User: The target is a pectinesterase inhibitor domain-containing protein from Pentapetalae: MATGARSFMSLLFILFAWLHTIDLCQSASVNENSYVQDACSVTQYQDLCVHSLASFSNTAMRSPSKWARAGVSVTIGEAKTVNQYLIRLKNHYYRRLRGRNRVALLDCMETFQDTIDQLHKSLGILRKLSAANFESQMGDLTTFMSAALTDENTCLDGFEGQRGGGAQVNLLKNRVLNATYLTSNALALVNKLATSGLNSLTDP
The starting design is a 79-residue minibinder: MTLRERRLIRLGKYLVETYAFSVFAYLRRRRESGSGSLRAVVSAALASPEFEEFFIKSMKKVFPDASDEEIRRVYELLR

This is the structural model for those sequences.
């Protein structure tokens, strides 16, 4: 009787401790993931947002401005990678392209230079946010991010309905698509900053 | 359509969508459930003289050589 009761109580303690440990682990994992997942909840490409920005969780936490800055910074990196690939295609494959794919490549080279410029202007604003200029800064930030996305999709549209170009054009299209996804996510983070930052940058 | 015209129209669409999304998120944060849809917010924005002024100013920041007439044509296409 006493031996059976102690064994039963020990099993209950072990089970309770095990269940409590599982809850704590899930809680801690959810909290760390919840910063980036909460930030990314406003984006269209949430898996990409989480994977591209997860390393910023312990720095950005719940700060809309730091998440927007992280999003734009990652997007600049991808846009520069696309621009390097465009230059290589122009130098090595241009004469092998036919028809509208040649025009589309030249259009992409022009528009992606503008994309990178607009993204840099956006990052510059995000690094110099002020309460006094916040409304004007959000207007400019929204405009420049929208222009970057415009030029990326204009590049991509130039290749739509075209045949040929082979693996190199398909690789370009996939890289430009990825850049549009990152830019769209960054713009969503900027929009969250614009709608919530007024309250966080000024006294309640 | 020319490259320039495609860029003007696409930028115009994105400015409207971005603005409307910001307004929609603001209304939701204030717990105003009557906003309905993003389409309704877009329609209200396009009817606003304040948004039209912002739209023209913003388009000119990206396209400084665009005329007011050119930009208003894009605006009317989006209504």
How does it sit?

Model: Binder helix 1 lies along the target's helices. Its R6, R7 and R10 pair with target aspartates, L11, Y14 and L15 cover target residues from T143 to N153, and Y26 reaches target T195. Binder helix 3 adds contacts around target D140 and T143. All structures and binding changes here are computed, not measured.

User: Call the best design so far the template. Binder A25, in helix 1, has no steady target contact. Would A25L make a stronger or weaker binder?

Model: Neither; predicted binding is comparable. Leucine finds no lasting partner either, so the template keeps alanine.

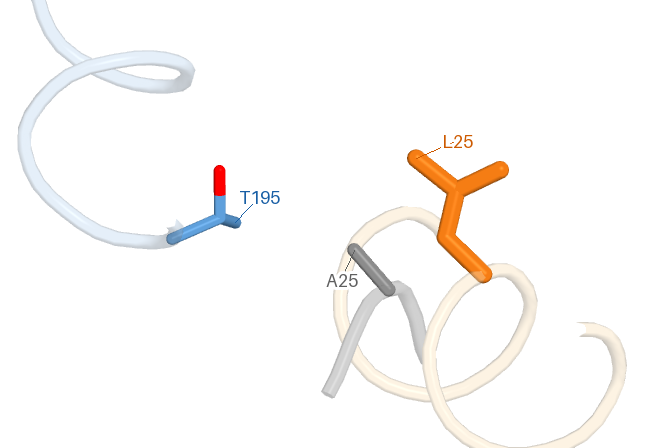
A25L near target T195, with the old side chain gray, the new one orange and target residues blue. Throughout, dashed lines are the polar contacts of just the one model drawn; the text goes by what most predictions agree on, which may be fewer bonds.

User: Binder R29 hydrogen-bonds to the backbone of target T195. What happens to affinity with R29H?

Model: Predicted affinity holds steady, and the template stands. Histidine loses the bond, which suggests it contributes little.

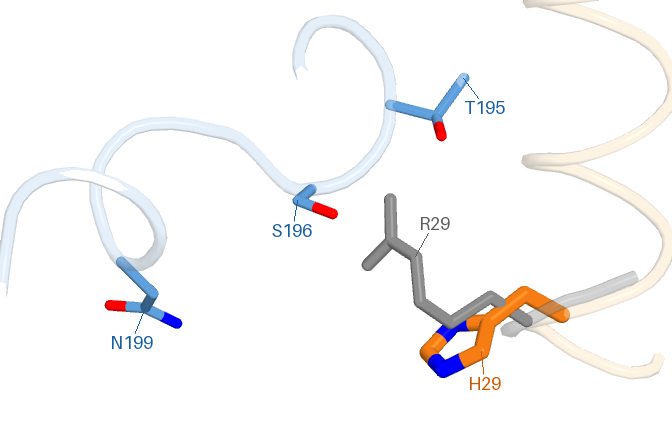
R29H with target T195, S196 and N199.

User: Binder R7 forms salt bridges with target D114 and D151. Is the R7F variant worse than the template?

Model: Yes, it is predicted to be far worse. No reliable pose emerges, so new contacts are unknown, but an uncharged ring cannot replace those bridges.

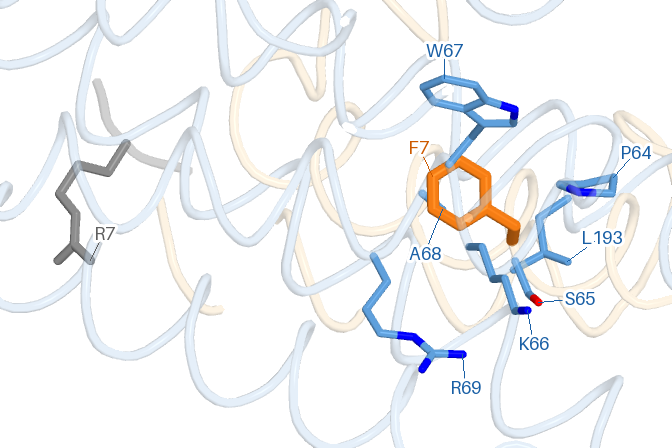
R7F laid onto the template's pose, with target P64 through R69 and L193.

User: Binder Y14 rests against target L149 and T150 and hydrogen-bonds to N153. What is the net effect of Y14N?

Model: A predicted gain in binding, so Y14N joins the template. Asparagine still touches L149 and hydrogen-bonds to T150. A compact amide may suit this polar patch better than a bulky ring.

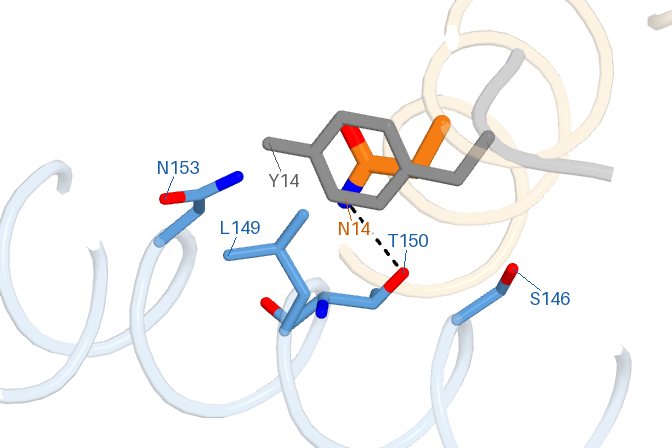
Y14N with target S146, L149, T150 and N153.

User: Binder T18 now touches only target L187. Does T18A strengthen the hold?

Model: Yes, modelled binding strengthens, and T18A is carried forward. Alanine keeps that contact, so threonine's hydroxyl may be unnecessary beside the nonpolar leucine.

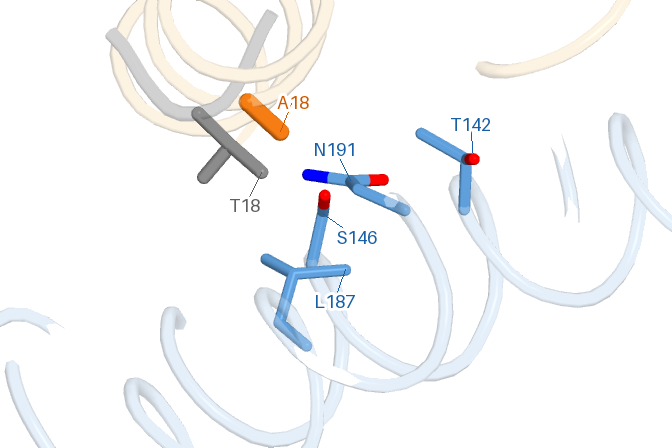
T18A with target T142, S146, L187 and N191.

User: Binder N14 now touches target L149 and hydrogen-bonds to both T150 and N153. Would reverting with N14Y be stronger or weaker?

Model: Weaker, by prediction, so asparagine stays. Tyrosine contacts S146, L149 and T150 and keeps the N153 bond, but the extra packing apparently cannot repay losing the T150 bond.

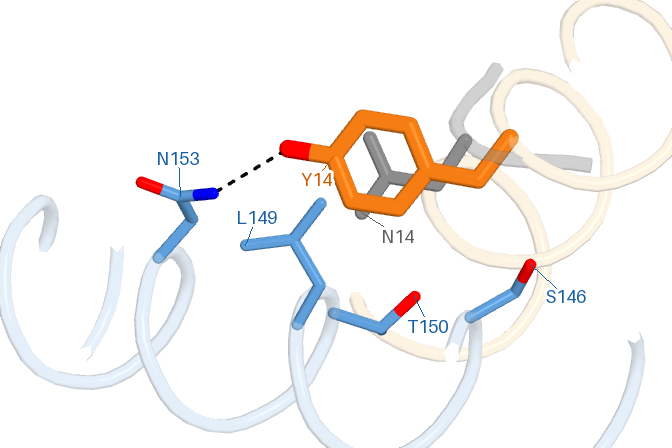
N14Y with target S146, L149, T150 and N153.

User: Binder R7 now lies against target T154 while bridging both aspartates. How does affinity respond to R7T?

Model: Computed affinity falls sharply. Threonine only grazes target T150 and T154, and binder L3 and R6 lose their contacts too. Short and neutral, it probably leaves this end of the helix unanchored.

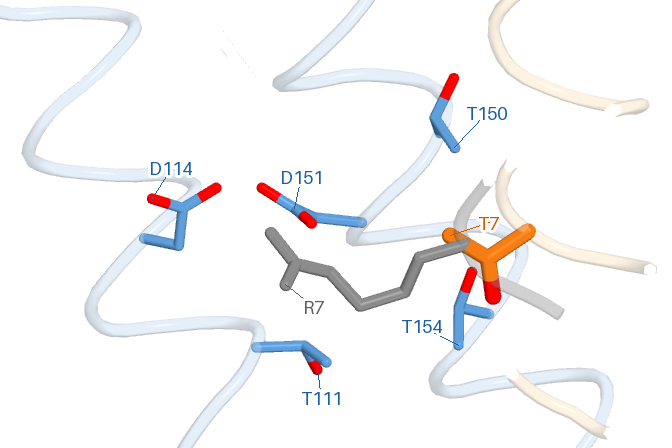
R7T with target T111, D114, T150, D151 and T154.

User: In helix 3, binder K61 forms a salt bridge with target D140 and touches F144. Is K61Y worse?

Model: Yes, it is expected to bind worse. Tyrosine keeps the F144 contact but loses the bridge, so the charge seems to matter.

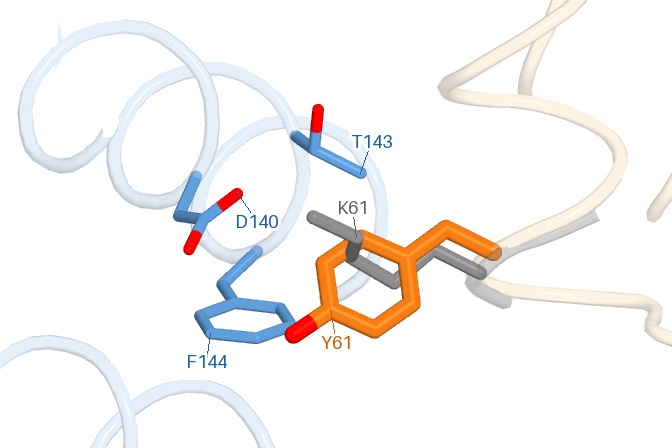
K61Y with target D140, T143 and F144.

User: Binder R29 now only brushes target V42, K192 and T195. What does R29E do overall?

Model: It gives a predicted gain and enters the template. Glutamate forms a salt bridge with K192, plausibly replacing repulsion between like charges with attraction.

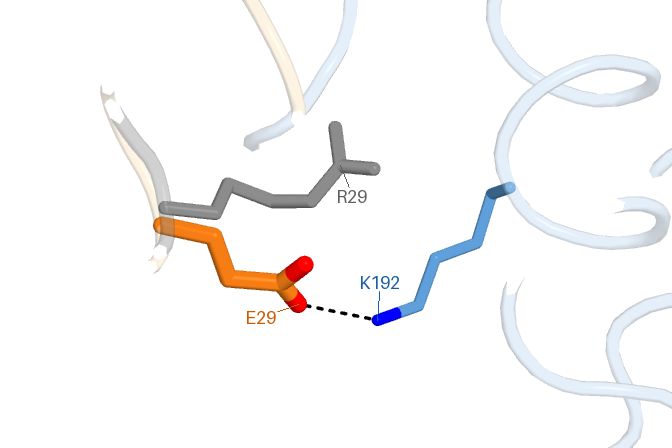
R29E with target K192, the old binder laid onto the new pose.

User: Binder S58, in helix 3, sits against target T143 and hydrogen-bonds to it. Does S58M tighten the grip?

Model: No, modelled binding weakens. Methionine touches target G139 and T143 without the hydrogen bond, the pose shifts, and binder N14 loses its bond to target N153. The site probably has little spare room.

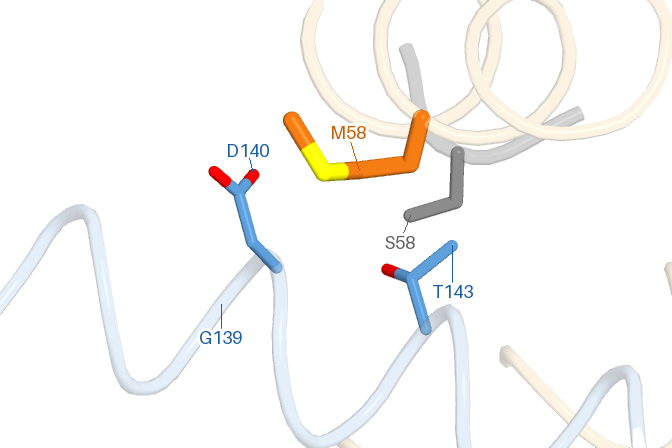
S58M with target G139, D140 and T143.

User: Binder L15, midway along helix 1, leans on target S146. Would you call L15H stronger or weaker?

Model: Much weaker, as predicted. Histidine meets target T143 instead, and binder N14 loses hold of target L149 and N153. A polar ring may fit poorly where leucine sat, disturbing its neighbour.

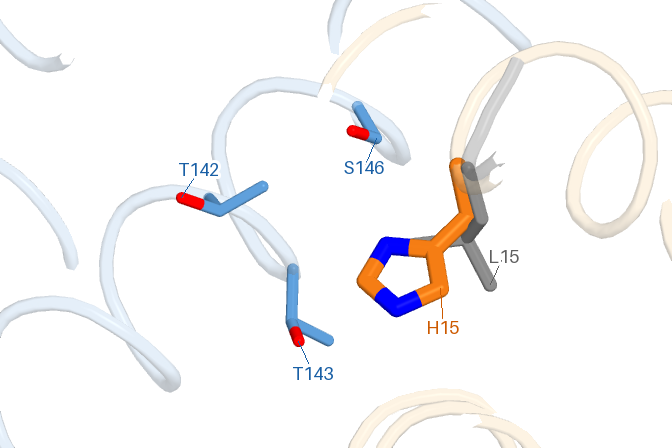
L15H with target T142, T143 and S146.

User: Binder N14 still touches target L149 and bonds to T150 and N153. With R29E in place, what does N14Y do to affinity?

Model: Predicted affinity falls. Tyrosine contacts L149 and T150 but again hydrogen-bonds only to N153, supporting the idea that the smaller amide fits better.

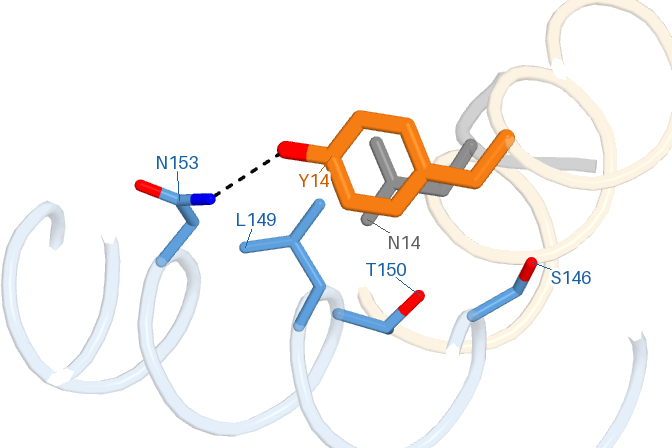
N14Y beside target S146, L149, T150 and N153.

User: Binder F51, in helix 3, makes no consistent target contact. Is the F51W variant worse?

Model: Yes, its computed binding is worse. Tryptophan has no steady target partner either. Binder F54 loses its contact with target T142, but the contacts offer no clear explanation.

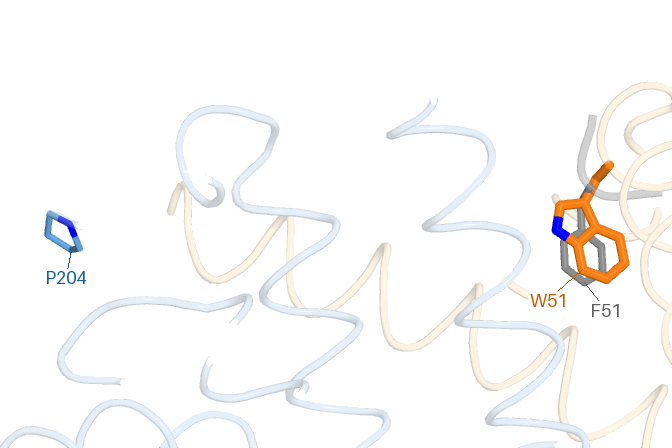
F51W with target P204.

User: Binder S58 retains its contact and hydrogen bond with target T143. What is the net effect of S58F?

Model: A large predicted loss. Phenylalanine lies against target S146, the pose moves, and binder L11, N14 and L15 each lose a contact. As with methionine, added bulk and the missing hydroxyl are likely causes.

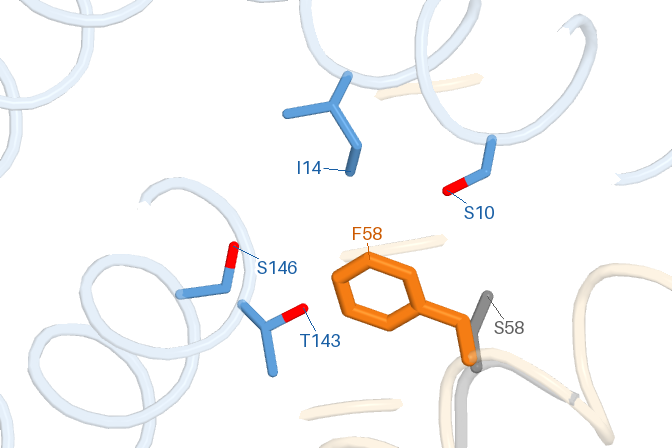
S58F with target S10, I14, T143 and S146, the old binder laid onto the new pose.

User: Binder S22, in helix 1, touches target N191. Does S22L strengthen binding?

Model: Yes, it is predicted to, and S22L joins the template. Leucine also touches N191, while the pose shifts: binder E29 gains contact with target T195, and binder N14 leaves target L149. Leucine may fill the space better or stabilize the helix.

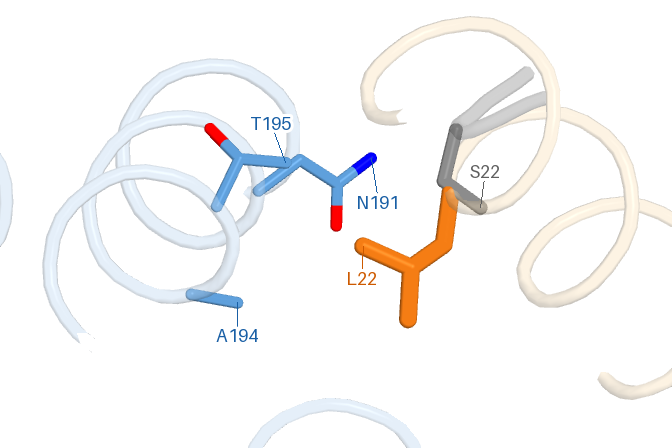
S22L with target N191, A194 and T195.

User: Binder R7 still bridges target D114 and D151 and touches T154. Would R7K be stronger or weaker?

Model: Neither; modelled binding is comparable, so arginine stays. Lysine keeps all those contacts and adds target T111. Positive charge on a long side chain appears to be what counts.

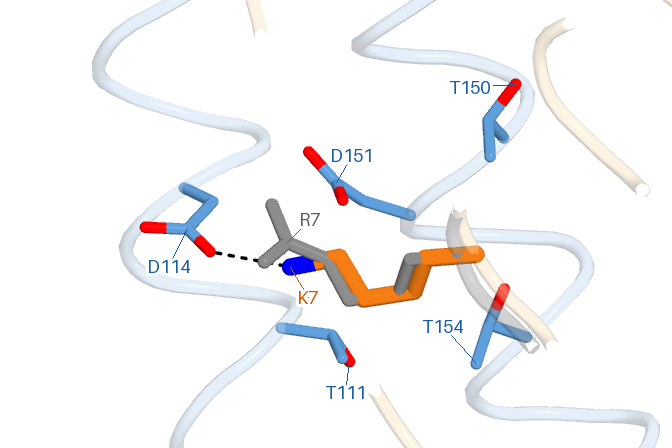
R7K with target T111, D114, T150, D151 and T154.

User: Which design is best overall?

Model: The template carrying Y14N, T18A, S22L and R29E is predicted to bind far better than the start, with a confidently modelled interface. Its sequence is: MTLRERRLIRLGKNLVEAYAFLVFAYLRERRESGSGSLRAVVSAALASPEFEEFFIKSMKKVFPDASDEEIRRVYELLR

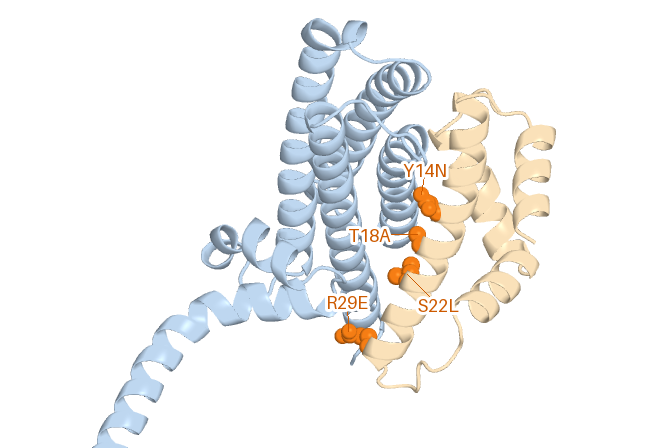
The whole final complex, with the target pale blue, the binder pale orange and side chains that differ from the start as orange spheres.

User: What does this target want from a binder?

Model: The predictions favor complementary charges: arginine or lysine at binder position 7 for target D114 and D151, lysine at 61 for target D140, and glutamate at 29 for target K192. Between these, they favor small polar side chains, with asparagine at 14 bonding to target T150 and N153 and serine at 58 to target T143. Nonpolar residues do well nearby: leucine at 15 and 22, and alanine at 18. Binder L3, R6, R10, L11, Y26, F54 and V62 also line the interface, though no variant tests them.

The predictions argue against removing the positive charge at 7 or 61, adding bulk at 14 or 58, and placing histidine at 15 or tryptophan at 51.